# A nanobody against a ribbon-helix-helix protein

The target was a ribbon-helix-helix domain-containing protein from Alphaproteobacteria.

Target sequence: MTGTIVKRSIEIAGHRTSISLEDAFWAALKDIAAIEGKTLRALIAEIDSSRGGTNLSSAIRLRVLAHYRHP

Starting nanobody, numbered sequentially: QVQLQQSGGGLVQAGGSLRLSCAASGRTFSSLAMGWFRQAPGKEREFVGGIGRFGGRTTYADSVRGRFTISRDDAKATVYLQMNSLKPEDTAVYYCATWVWSERGGDDDSELIWGQGTQVTVSS

The predicted pose of the binder on its target:
Amino acid sequence: MTGTIVKRSIEIAGHRTSISLEDAFWAALKDIAAIEGKTLRALIAEIDSSRGGTNLSSAIRLRVLAHYRHP
Amino acid sequence: QVQLQQSGGGLVQAGGSLRLSCAASGRTFSSLAMGWFRQAPGKEREFVGGIGRFGGRTTYADSVRGRFTISRDDAKATVYLQMNSLKPEDTAVYYCATWVWSERGGDDDSELIWGQGTQVTVSS
């Protein structure tokens, strides 16, 4: 597991967008999706729709942080 | 490529217990988050619970909370669903699943790899 940021493309609501995340955050996002019973795409779409002006990759990191800070 | 092989299941009386197993192959199991779903006749597939790879966090649907337990054994590359206090309403085909990355939009099934399904029948 590295701290290298990996750029990944995803299509959300008919629009391609780019997500730049370290593998650890990507893996954590998959864990959140499983725990919430959602596809990864559905979870990212929810984060995207609620992020306001925040960069999507940053919004994802914040969502991951919030998840693990709440017991 | 990830492949999921399910085992367990069968017929059990109400109040009984069963343990389902889901063995993964084709990738390092420790890199997988796993979920359990079920589909009763005439109903849509519903989420039962999931287990993440980090810290072993689990989540359960309200209808099974307190009765079902998900665990994983990374050495055996297997996730388990322990079902206790079974009710006739738990009768369904149970599926394990794991999440895979897809760059294309689509329905939720295109982002999951599914096990073959295991019938669980709970008699009253």
């Amino acid at each position: 597991m590295t701290g290298t940021i990996v750029k990944r493309s995803i299509e959300i609501a008919g629009h391609r967008t780019s997500i730049s995340l370290e593998d650890a955050f990507w893996a954590a996002l998959k864990d959140i999706a499983a725990i919430e019973g959602k596809t990864l795409r559905a979870l990212i779409a929810e984060i995207d729709s609620s992020r306001g002006g925040t960069n999507l990759s940053s919004a994802i990191r914040l969502r991951v942080l919030a998840h693990y800070r709440h017991p | 490529q990830v492949q999921l092989q399910q085992s367990g299941g069968g017929l059990v009386q109400a109040g009984g217990s069963l343990r389902l197993s889901c063995a993964a192959s084709g990738r390092t199991f420790s890199s997988l988050a796993m979920g359990w779903f079920r589909q009763a006749p005439g109903k849509e597939r519903e989420f039962v619970g999931g287990i993440g790879r980090f810290g072993g966090r689990t989540t359960y649907a309200d209808s099974v909370r307190g009765r079902f337990t998900i665990s994983r054994d990374d050495a055996k590359a297997t996730v388990y669903l322990q079902m206790n206090s079974l009710k006739p309403e738990d009768t369904a085909v149970y599926y394990c699943a794991t999440w895979v990355w897809s760059e294309r939009g689509g329905d939720d099934d295109s982002e999951l790899i599914w096990g073959q399904g295991t019938q669980v029948t709970v008699s009253s």

All structures and binding effects described here were computed, and none was measured.

## G55->I + R57->I

This double mutant in CDR2 came out ahead in the prediction. G55 had made no steady contact, whereas I55 reached the target's Y68. I57 kept the arginine's contact with target I35, gave up Y68 and a hydrogen bond to the H70 backbone, and picked up P71. Nonpolar side chains plausibly suited this patch, and the mutant became the current lead.

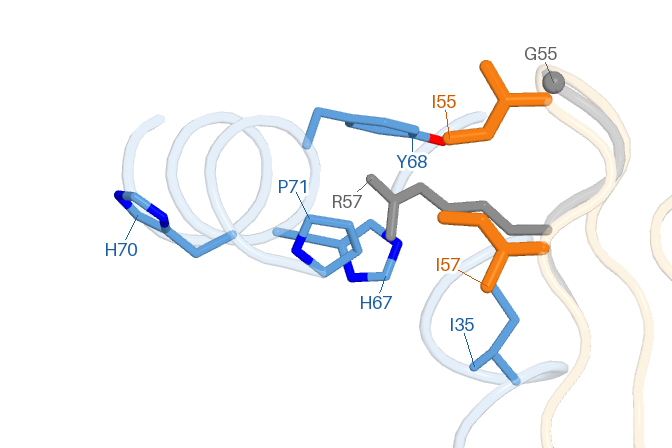
R57->I and G55->I near target I35, Y68 and P71, with old side chains gray, new ones orange and target residues blue. Dashes in these pictures mark polar contacts in a single prediction; the discussion ignores those that don't recur across predictions.

## M34->S + I57->G + W99->Y

The modelled interaction got weaker with these mutations, and no reliable pose emerged. In the lead, M34 only grazed the target and I57 touched target I35 and P71. W99, in CDR3, lay against target A33, A34 and T39 and hydrogen-bonded to the K38 backbone. Replacing it was a plausible cause, though not an isolated one.

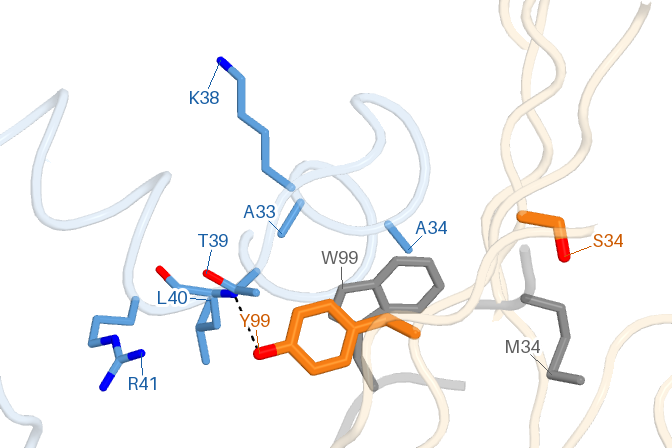
W99->Y and M34->S near target A33, A34, K38 and T39.

## R53->Y + T59->N

With this CDR2 pair the prediction improved, giving a new lead. Y53 retained the main-chain hydrogen bond to target D31 and added contact with A27. N59 stayed against target I35 and also hydrogen-bonded to its backbone, perhaps because the amide reached further than threonine's hydroxyl. Either mutation could have supplied the gain.

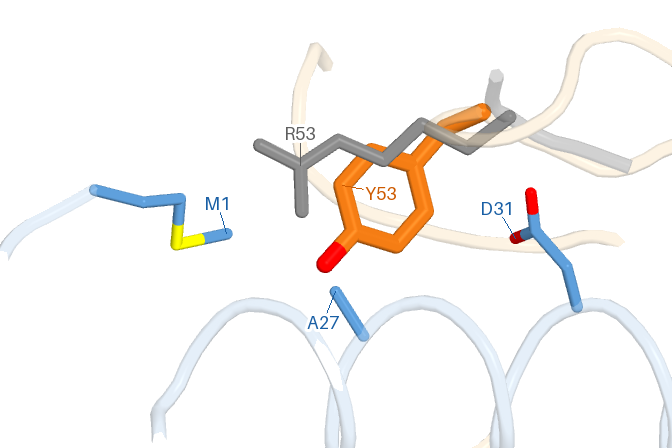
R53->Y beside target M1, A27 and D31.

## I57->G

Removing this side chain strengthened the modelled interaction, and the mutation was carried forward. I57 had rested on target I35 and H67, while glycine scarcely reached I35. However, the neighbouring G56 gained a main-chain hydrogen bond to target D31. Glycine's flexibility probably let CDR2 settle against that helix.

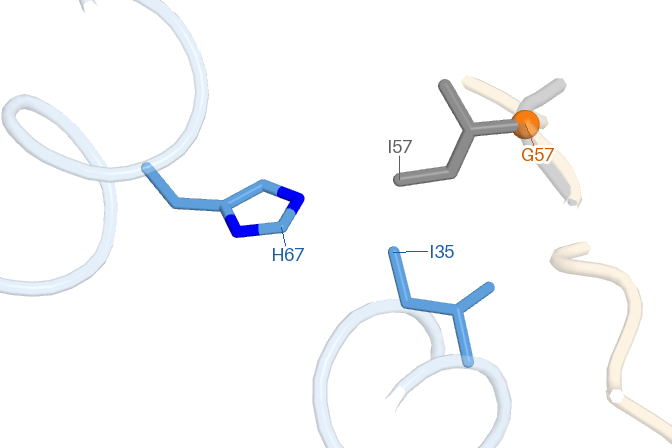
I57->G beside target I35 and H67.

## G57->R + W99->R

The two arginines came out behind in the prediction, and the pose shifted. R57 gained contact with target I35 and Y68 and bonded to the H67 and H70 backbones. R99, though, kept only target T39, losing A33, A34, G37 and K38, while the binder's W101 left target I10 and W26. The CDR3 losses seemed to outweigh the CDR2 gains.

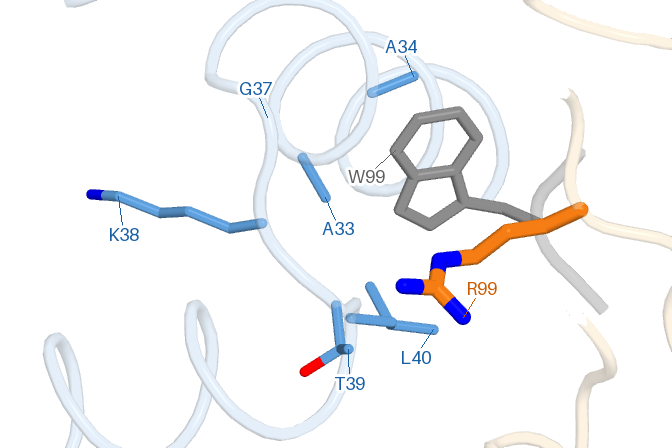
W99->R near target A33, A34, G37, K38 and T39.

## G50->Y + D109->Y + E111->K

This mutant fell far behind in the prediction and had no dependable pose. G50 and D109 had made only glancing contacts, but E111 had formed a salt bridge with target R41 and hydrogen bonds to the L40 and R41 backbone. Lysine would be expected to repel R41, and tyrosine at 50 may have crowded target A34 and I35.

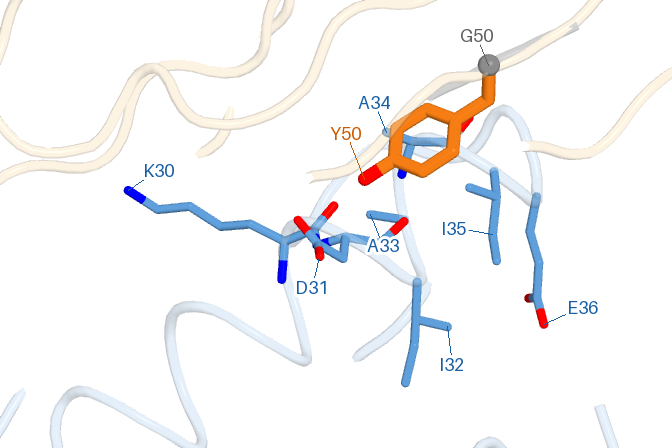
G50->Y near target A34 and I35, with the mutant laid onto the earlier pose.

## L32->N

This CDR1 mutation left the prediction about level and was not kept. Leucine had no steady contact, while asparagine hydrogen-bonded to target K30. Elsewhere, the binder's D108 gained a salt bridge to target R41 and W99 lost target T39. The added polar contacts brought no net benefit.

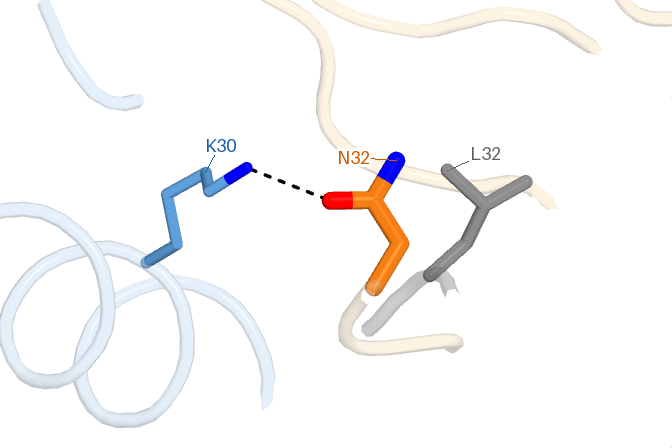
L32->N beside target K30.

## G56->Y + G105->W

Predicted binding weakened when these glycines became aromatic. Y56 lost the main-chain hydrogen bond to target D31. In CDR3, G105 had brushed target E11 and R41, but W105 found no steady partner. The extra bulk apparently cost a bond and offered little in return.

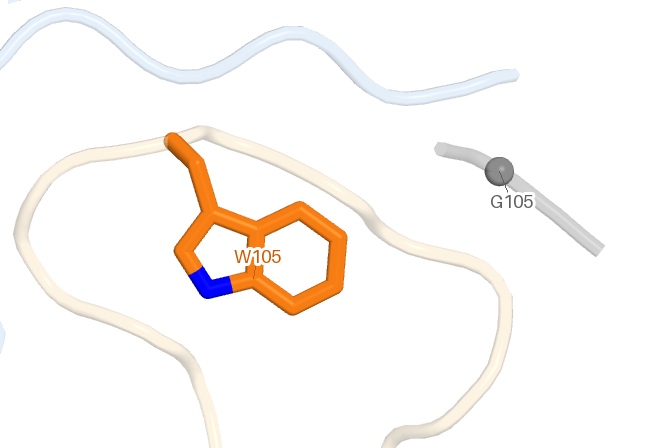
G105->W, with the old binder laid onto the new pose and no target residue close enough to draw.

## Y53->H + W101->Y

The prediction barely moved for this mutant, so the lead stood. H53 preserved the bond to target D31, as suited a main-chain contact. W101 had nestled among target I10, W26, L40 and I44. Y101 kept W26, touched R8 and hydrogen-bonded to the S9 backbone, which may have compensated for the lost hydrophobic contact.

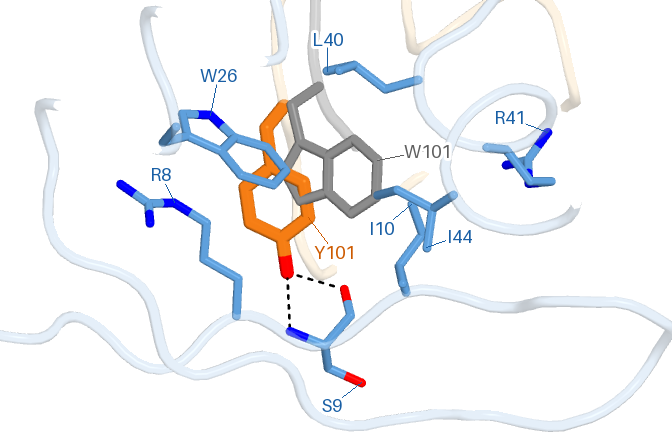
W101->Y among target R8, S9, I10, W26, L40 and I44.

## L32->N + M34->S + I55->L

Together these came out ahead in the prediction and became the current lead. N32 made no steady contact this time, and S34, like methionine, only skimmed target A34. L55 kept target D31 and Y68 but let go of A28. The binder's E111 gained target L40, while W99 lost T39. These small shifts did not explain the improvement.

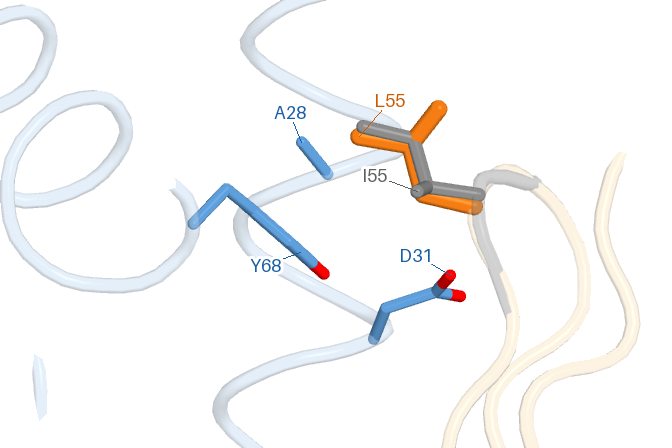
I55->L beside target A28, D31 and Y68.

## S34->T + L55->V

The modelled interaction was essentially unchanged, and neither mutation was kept. T34 remained marginal to the interface. V55 held target D31 and Y68 and regained A28, while the binder's W99 lost target G37. Position 55 seemed to accept several branched aliphatic side chains.

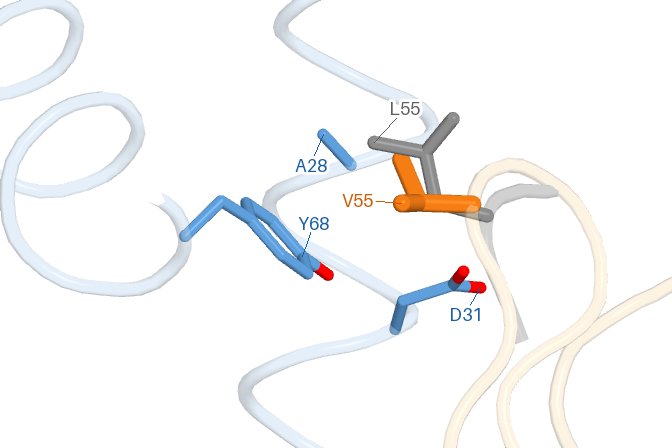
L55->V beside target A28, D31 and Y68.

## L55->Y + N59->D

This pair came out behind in the prediction. Y55 added contact with target A27 and A28 and a hydrogen bond to the A24 backbone, but the binder's F54 moved off target A24 and A28, possibly displaced by the new ring. D59 still touched target I35 but lost the hydrogen bond, consistent with a carboxylate being unable to donate to a backbone carbonyl.

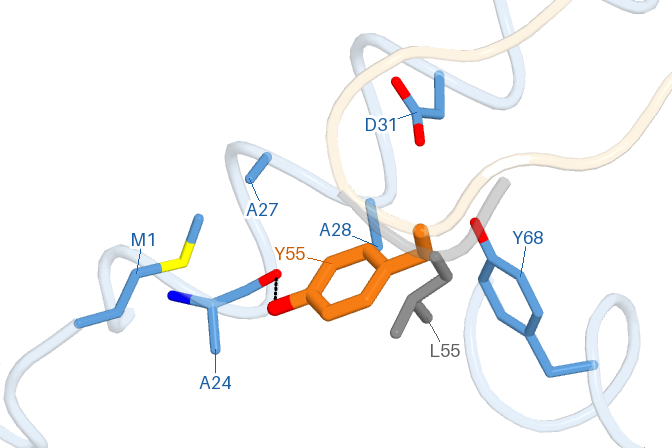
L55->Y near target A24, A27, A28, D31 and Y68.

## G56->Y

On its own, this mutation made the modelled interaction weaker. The main-chain hydrogen bond to target D31 disappeared again, and tyrosine made only faint contact with D31 and Y68. The loop probably needed glycine's conformational freedom to present that bond.

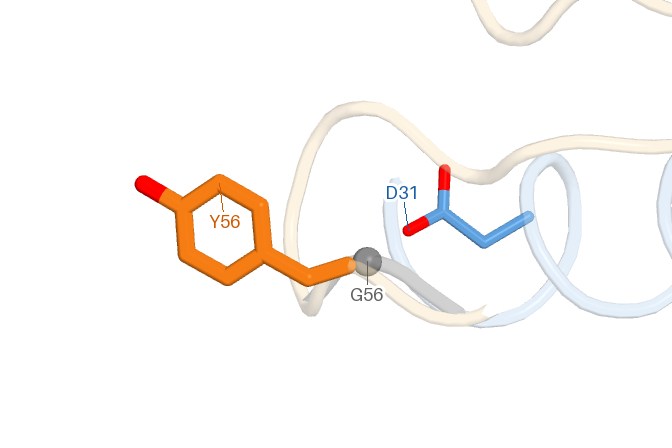
G56->Y beside target D31.

## D109->N

Neutralizing this CDR3 residue made no real difference to the prediction, and the lead stayed. Both side chains sat at the fringe of target R41, presumably too loosely for the charge to matter.

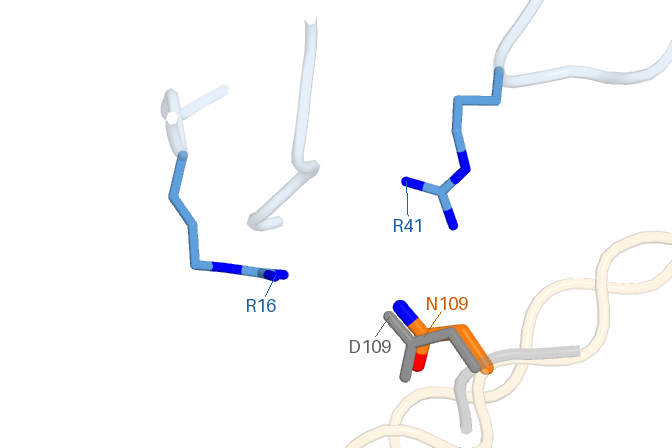
D109->N near target R16 and R41.

## S34->A + G52->Q

The modelled interaction got much weaker here. Position 34 stayed peripheral. G52 had lightly touched target D31 and I35, whereas Q52 pressed against both and hydrogen-bonded to H67. Meanwhile, the binder's L55 and G56 lost their main-chain bonds to target D31, suggesting that glutamine had wedged CDR2 away from the helix.

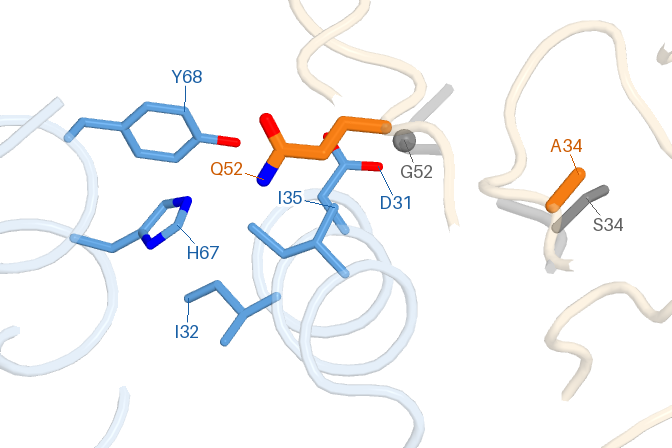
G52->Q and S34->A, with target D31, I35 and H67.

## L55->I + D107->R + L112->N

This mutant finished roughly even with the lead in the prediction and did not replace it. I55 added target A28, and position 107 made no steady contact with either charge. N112 largely gave up leucine's contact with target T39. The binder's E111 also lost its bonds to the target's L40 and R41 backbone, so these were apparently not indispensable.

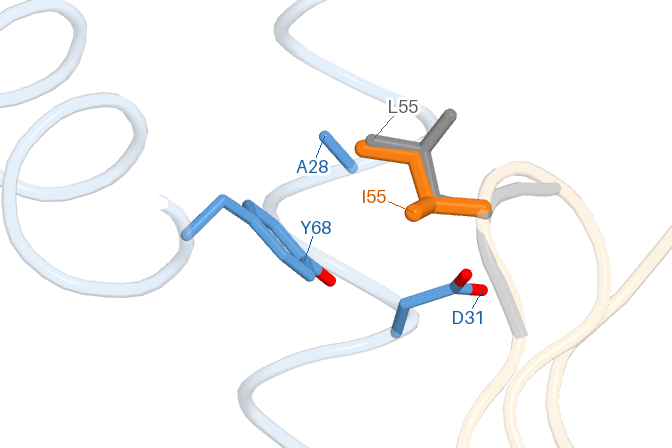
L55->I beside target A28, D31 and Y68.

## S34->M + W99->R

The prediction put this mutant far behind. M34 hardly met the target, but R99 again touched only target T39, abandoning the tryptophan's contacts with A33, A34, G37 and K38. The binder's W101 lost target I10, and E111 lost L40. A flexible, charged side chain probably could not replace the broad indole that supported CDR3.

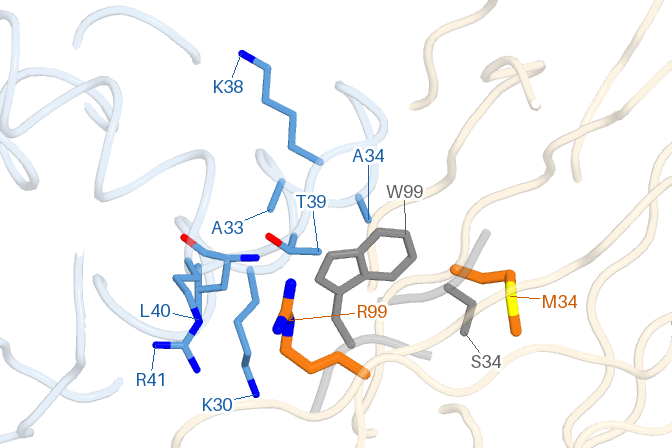
W99->R and S34->M near target A33, A34, K38 and T39.

## L55->G + N59->T

Restoring these starting residues made the modelled interaction far weaker, with no trustworthy pose. L55 had touched target Y68 and bonded to D31, and N59 had bonded to the I35 backbone. The starting design had docked with both G55 and T59, so their cost probably depended on the other changes, perhaps because G55, G56 and G57 together left the loop too flexible.

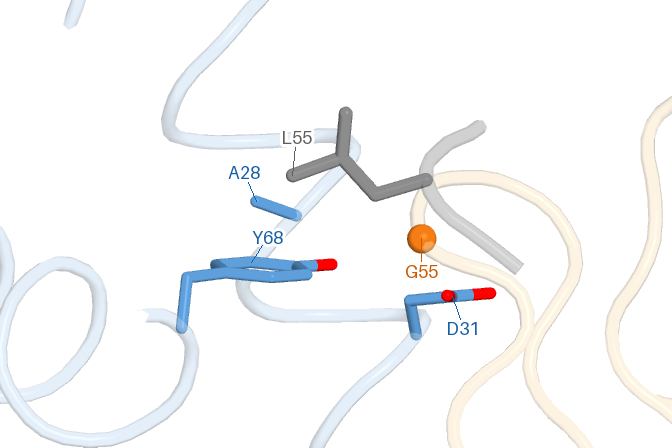
L55->G beside target A28, D31 and Y68.

## What the target wants from a binder

The best design was the lead produced by L32->N + M34->S + I55->L. Relative to the start, it carried L32->N + M34->S + R53->Y + G55->L + R57->G + T59->N. It came out far ahead in the prediction, with a confidently modelled interface.

Final sequence: QVQLQQSGGGLVQAGGSLRLSCAASGRTFSSNASGWFRQAPGKEREFVGGIGYFLGGTNYADSVRGRFTISRDDAKATVYLQMNSLKPEDTAVYYCATWVWSERGGDDDSELIWGQGTQVTVSS

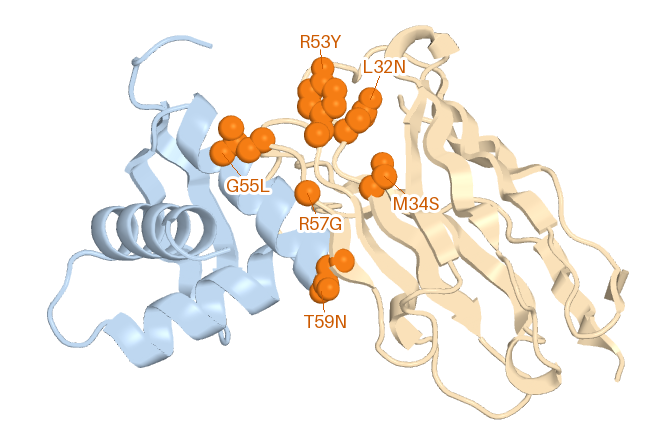
The final complex, with the target pale blue, the binder pale orange and side chains that differ from the start as orange spheres.

The predictions favored a CDR2 that offered its main chain, from 53 to 56, to target D31. That went with glycines at 52, 56 and 57, and with F54 lying across target M1, A24, A27 and A28. They also favored leucine, isoleucine or valine at 55 against target Y68, and asparagine at 59 for the target's I35 backbone. Framework F47 covered target E36 and G37.

In CDR3, the predictions favored tryptophan at 99 against target A33, A34, G37 and K38. Every mutant lacking it fell behind, although each had other changes. They also favored an aromatic residue at 101 near target W26. E103 and E111 paired with target R8 and R41, while the charges at 107 and 109 seemed to matter little.

The clearest thing to avoid was bulk at 56. On the less certain evidence of combined mutations, the predictions also disfavored large side chains at 50 and 52, glycine or tyrosine at 55, aspartate at 59, and positive charge at 99 or 111.